The target is peroxisomal membrane protein 4 from Eptatretus burgeri.

Target sequence: MPPGLYRAIKLVNKILLIKKYHVLLALLKGFRNGAVYGAKVRAPHALVTTFLFRSTSMQEKLRTIVYATYTHSRNLACFVFIYKSLTVAQRWLLGCARQPQAFLAACVGGWLVFGTNNSINSQINMYLLSRVLFGLVRLGTERGLLPRPAQDTFPFFAALIWGLVLWLFEYHRHVLQPSLQGSMTYLYDDSNVWHDITDWLVFNKPHQKCKDSQ

Starting binder sequence: DEDDELIAELLEILASSKDKGKALIKVSFKVSDYVKRNGGPSPKINFIKQILAPEADKVFFDKPPYQ

Every structure and outcome here is a computed prediction, and none has been measured in an experiment.

## Mutant 1

We begin with S32D+F61Y+Q67L in the binder, and computed binding goes down sharply. No reliable bound structure emerges, so we can only reason from the old contacts. S32, on helix 2, lies against target F51 and hydrogen-bonds to target K61. F61, on helix 3, nestles among target V41, R42, H45, Q123, I124 and Y127, while Q67 only grazes the surface. A charge beside an aromatic ring, or an extra hydroxyl in a snug site, could be costly.

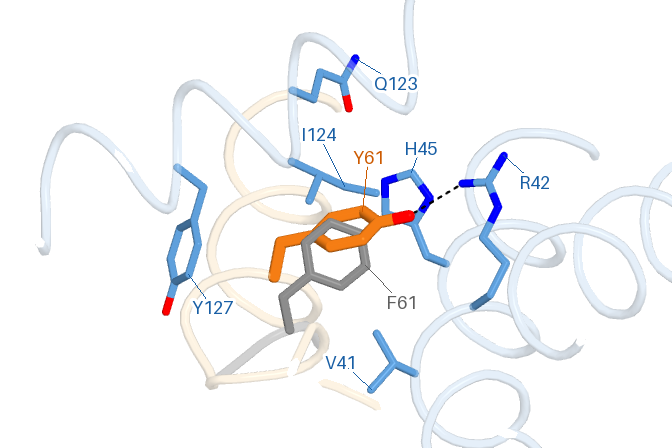
F61Y is shown with target V41, H45, I124 and Y127, with the old side chain gray, the new one orange and the target blue. These views use one predicted model apiece and draw its polar contacts as dashes; only those that persist from model to model count as bonds in the text.

## Mutant 2

With L24M+F29M+A53L+Q67M, computed binding goes far down, and the placement is uncertain. Binder F29 normally covers target L47 and F51, and A53 sits against target F53; the other positions hardly reach the target. Losing a flat ring or crowding the alanine's space might spoil the fit.

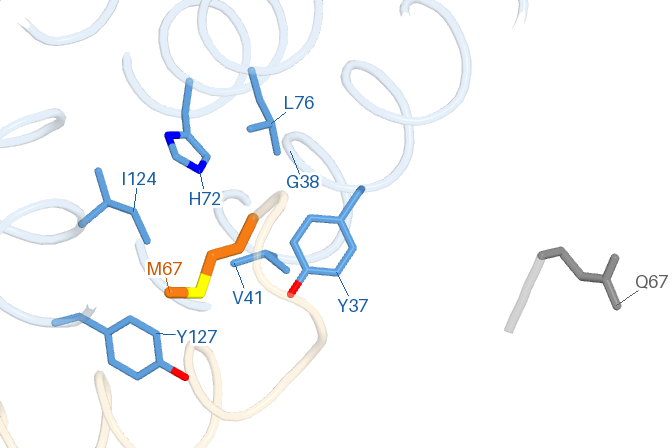
Q67M is overlaid on the earlier pose, with target Y37, V41 and Y127.

## Mutant 3

Next is L24M+I25V+K49Q+F61L. Computed binding goes down steeply, with no trustworthy complex. Binder I25 rests on target L47 and V48, and K49 lies along target L52 and F53, hydrogen-bonding to that leucine's backbone. Shortening both, along with F61, plausibly leaves too little surface buried.

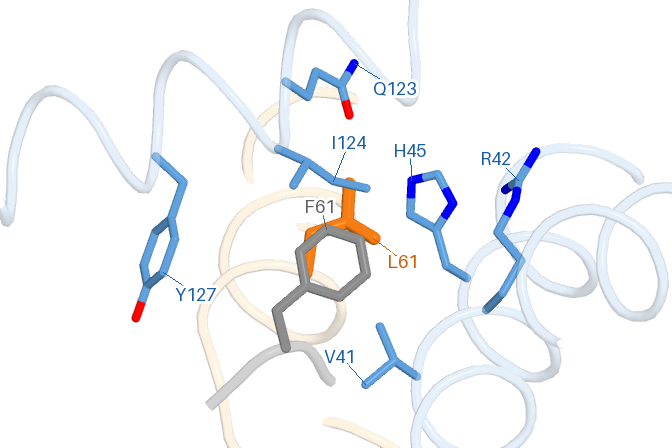
F61L appears among target V41, R42, H45 and Y127.

## Mutant 4

For S28L+Q50Y+D62E, computed binding goes down a long way, and the binder finds no convincing position. Its small S28 sits against target V48 and L52, where leucine may not fit. D62 hydrogen-bonds to target Y127 and forms a salt bridge with target R131; glutamate keeps the charge but changes the reach. Q50 only brushes target F53.

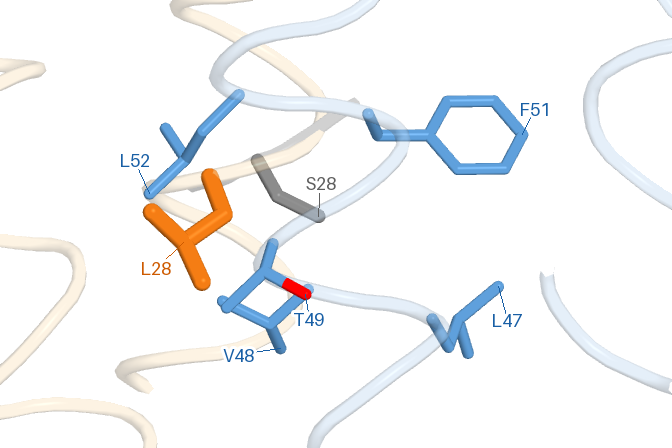
S28L is superimposed on the earlier pose, beside target V48 and L52.

## Mutant 5

G21E+S28A+F29I sends us back to helix 2, with Q50K added on helix 3, and computed binding goes down heavily. There is no dependable structure to inspect. Binder G21 has no lasting target contact, and alanine keeps position 28 small. Removing the ring that covers target L47 and F51 is one possible cause.

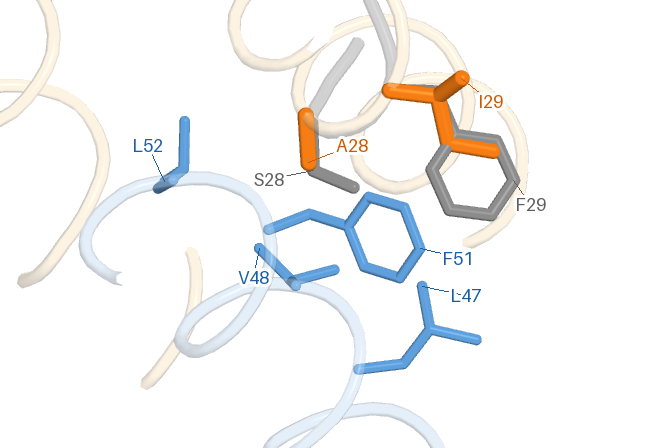
S28A and F29I are shown with target L47, V48, F51 and L52.

## Mutant 6

Now take L52R+D57F+K58N+F61G: computed binding goes down drastically, leaving no credible binding mode. Arginine brings a charge to where binder L52 meets the target's own L52. Phenylalanine cannot make D57's hydrogen bond to target H45, and glycine removes the F61 ring altogether. Any of these could suffice.

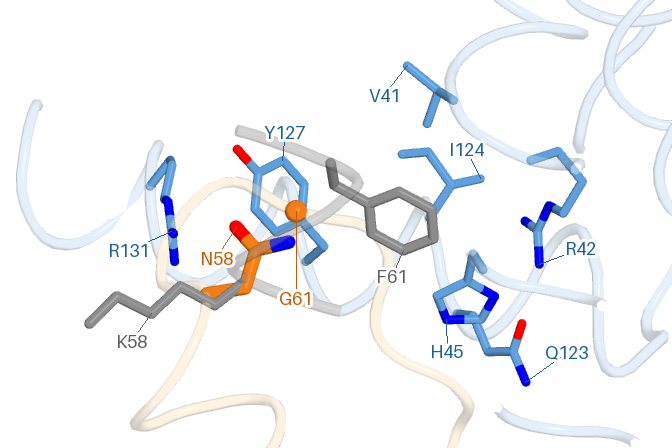
F61G and K58N are laid onto the earlier pose, with target H45, Y127 and R131.

## Mutant 7

With K49M+K58Q+K63M, computed binding goes up. Binder M49 still lies on target L52 and F53, though the lysine's hydrogen bond is gone. K58 scarcely reached target R131, whereas Q58 hydrogen-bonds to it, perhaps helped by removing a like charge.

In the binder's tail loop, M63 now leans on target K40 and bonds through its backbone to target Y37. Binder P64 gains a backbone hydrogen bond to target K40, and S32 bonds to the backbone of target F51. We can't divide the credit, but all three mutations carry forward.

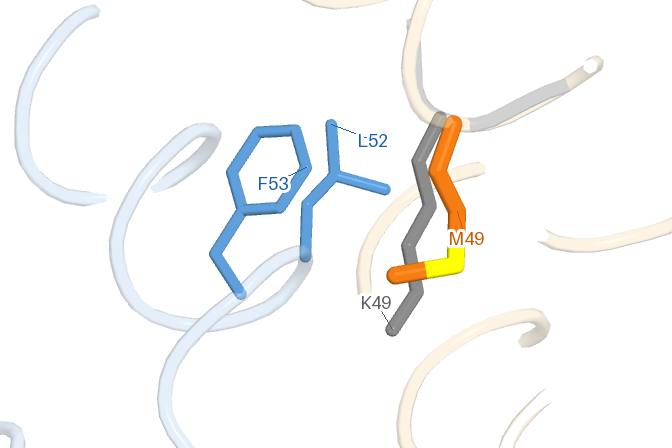
K49M is drawn beside target L52 and F53.

## Mutant 8

On that new background, L24I+F61M+Y66K makes computed binding go down sharply, with no reliable placement. Flexible methionine may fill the F61 site less well than a ring. Binder Y66 rests on target K40, so lysine there could introduce repulsion. L24 barely meets target V48.

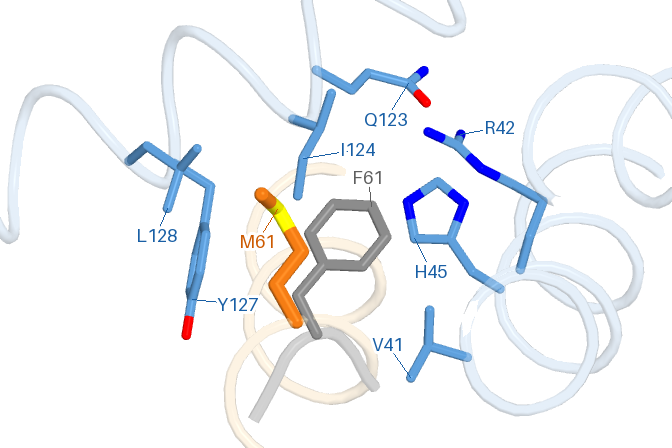
F61M is overlaid on the earlier pose, among target V41, H45, I124 and Y127.

## Mutant 9

For L24I+M49F+F61K, computed binding goes far down, and the complex is unresolved. Binder position 49 trades a pliable chain for a rigid ring against target L52 and F53. At position 61, lysine would bring positive charge toward target R42 and into partly greasy surroundings, probably a poor match.

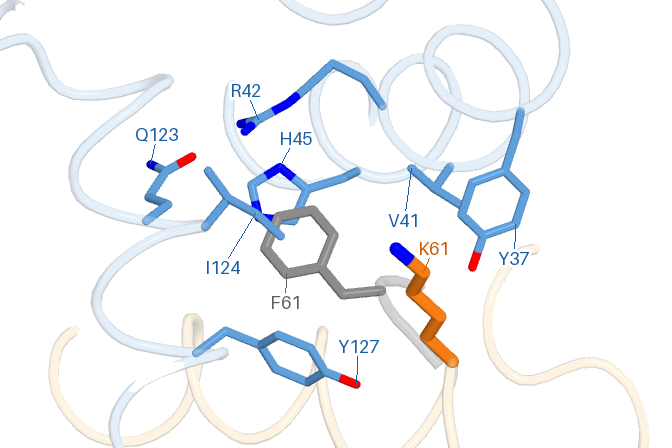
F61K is placed on the earlier pose, near target V41, R42 and Y127.

## Mutant 10

Then comes P41S+M49K+Y66D, and computed binding goes up. Binder K49 regains its hydrogen bond to the backbone of target L52 while keeping its packing. D66 stays against target K40 and adds a salt bridge that tyrosine could not make.

Binder loop position 41 has no steady contact either way, and S32 loses its bond to the backbone of target F51. The reversal at 49 suggests that methionine there was not essential to the earlier gain. This becomes the best design so far.

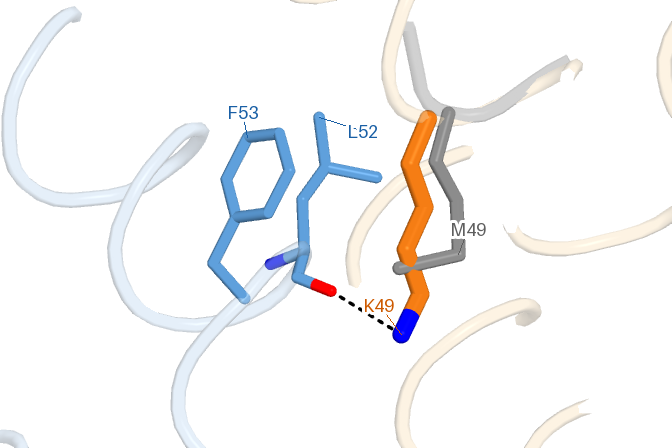
M49K is shown against target L52 and F53.

## Mutant 11

With K49V+F61S+D66E, computed binding goes down steeply, and no believable complex forms. Valine cannot supply the binder lysine's reach or side-chain hydrogen bond, and serine would leave most of the F61 site empty. Glutamate preserves the charge facing target K40, making it the less obvious suspect.

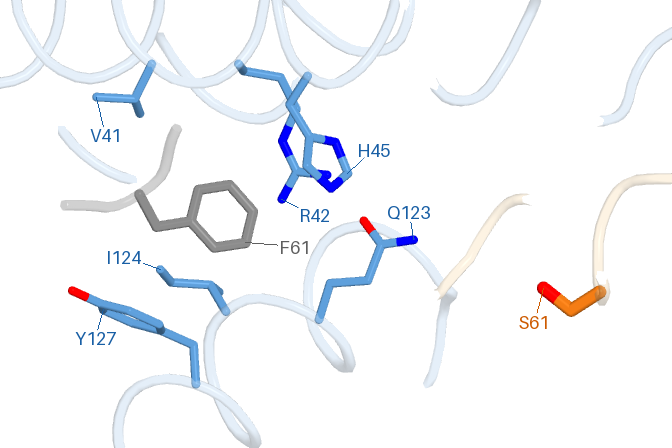
F61S is superimposed on the earlier pose, with target V41, H45 and Y127.

## Mutant 12

S28I+Q58W+D66Y follows, and computed binding goes down by a wide margin, without a dependable pose. Branched isoleucine may crowd target V48 and L52. Tryptophan replaces the glutamine that bonds to target R131, and tyrosine gives up the salt bridge to target K40, although earlier designs tolerated that tyrosine.

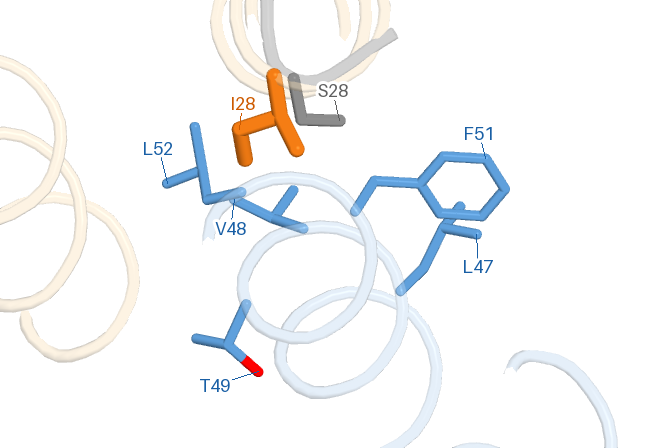
S28I is laid onto the earlier pose, next to target V48 and L52.

## Mutant 13

For S28M+F61I+D66Q, computed binding goes down severely, and the docking is again uncertain. Binder position 28 grows, position 61 loses its ring, and position 66 loses the charge that pairs with target K40. Crowding in one place and a gap in another could explain it.

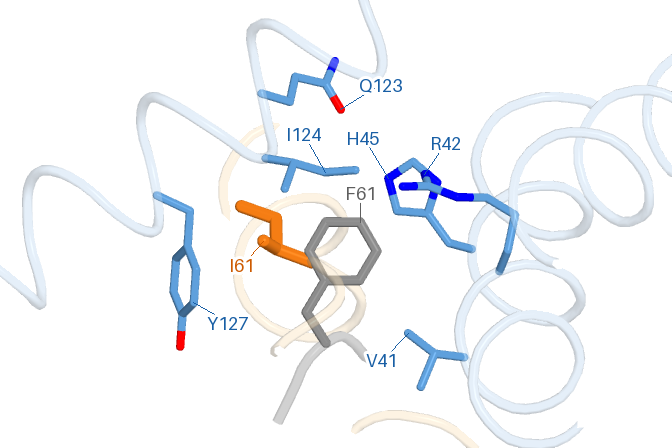
F61I appears with target V41, H45, I124 and Y127.

## Mutant 14

With F61L+P65M+Q67D, computed binding goes far down. Here we can see a structure, and the binder has shifted. L61 keeps target V41 and H45 but loses R42, Q123, I124 and Y127, along with its backbone hydrogen bonds to target Y37 and Y127. Binder Q58 also lets go of target R131.

M65 keeps the proline's contact with target Y37 and adds K40, while D67 forms a salt bridge with target R32. These additions apparently cannot offset the losses around position 61.

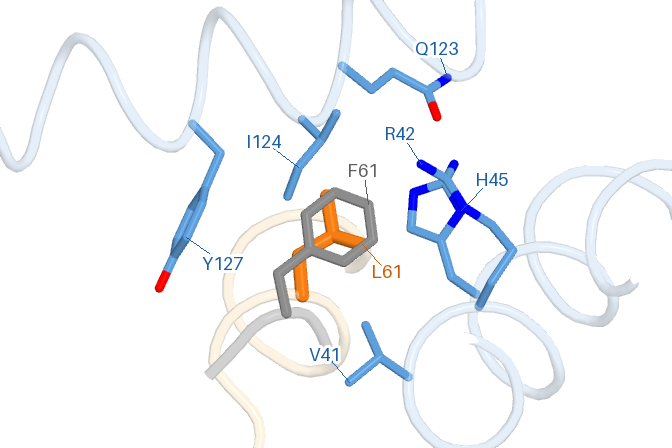
F61L is drawn among target V41, R42, H45, Q123, I124 and Y127.

## Mutant 15

Under L10A+S16K+P54A+D57T, computed binding goes up. Binder T57 keeps the aspartate's hydrogen bond to target H45 and adds packing against target Y127, which suits a side chain with both a hydroxyl and a methyl group. Binder Q50 now settles on target F53, and A56 on target V48.

Positions 10 and 16, on helix 1, and 54, on helix 3, make no steady target contact before or after. Replacing proline may regularize helix 3, but nothing isolates that effect. All four mutations are kept.

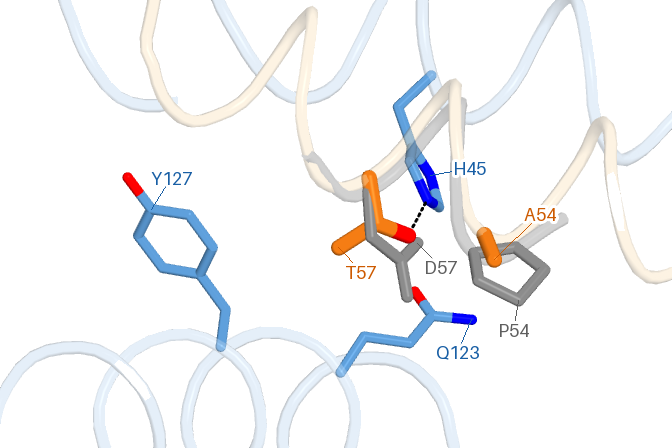
D57T and P54A are shown with target H45, Q123 and Y127.

## Mutant 16

For S28A+F29I+M63K, computed binding goes down. Binder A28 retains the serine's contacts with target V48 and L52, but I29 holds only target F51 and loses L47. K63 keeps its backbone bond to target Y37 while leaving target K40 and V41, perhaps through repulsion between the lysines. The backbone bonds from binder F61 to target Y37 and binder P64 to target K40 also disappear. The best design so far stands.

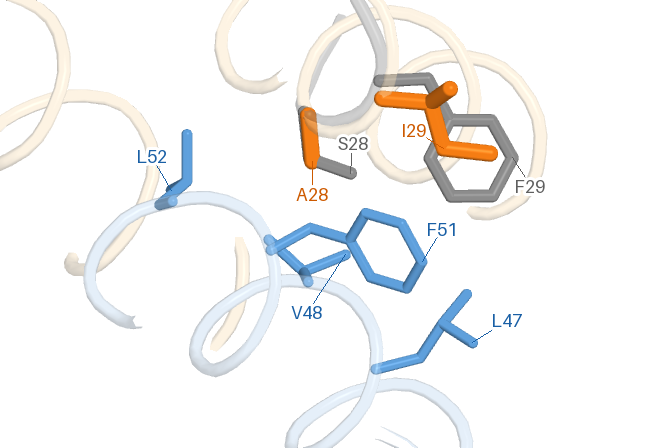
S28A and F29I are drawn beside target L47, V48, F51 and L52.

## What the predictions favor

The best design overall is mutant 15, with computed binding far above the start. It carries L10A+S16K+P41S+P54A+D57T+K58Q+K63M+Y66D.

Final binder sequence: DEDDELIAEALEILAKSKDKGKALIKVSFKVSDYVKRNGGSSPKINFIKQILAAEATQVFFDMPPDQ

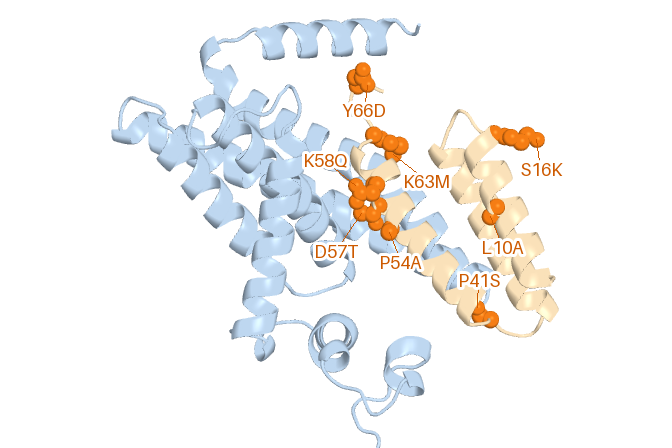
The final complex shows the target in pale blue and the binder in pale orange, with side chains that differ from the start as orange spheres.

The predictions favor a hydrophobic binder face over target L47, V48, F51, L52 and F53, built around binder I25, F29, V31, L52 and A53, with a small residue at 28. Binder K49 offers both packing and a hydrogen bond, though methionine is tolerated. Further along, binder F60 covers target P44, H45 and V48, and F61 fills the site between target V41 and Y127.

Around that core, the predictions favor binder T57 at target H45, neutral Q58 and acidic D62 at target R131, and nonpolar M63 by target K40 and V41. Binder D66 arrives with an improvement, but its salt bridge is not among the final design's main contacts.

Mutations always come in groups, so the warnings are inferences: avoid bulk at binder position 28, positive charge facing target K40 or R131, and replacing binder F29 or F61. Every mutant that changes either phenylalanine has lower predicted binding.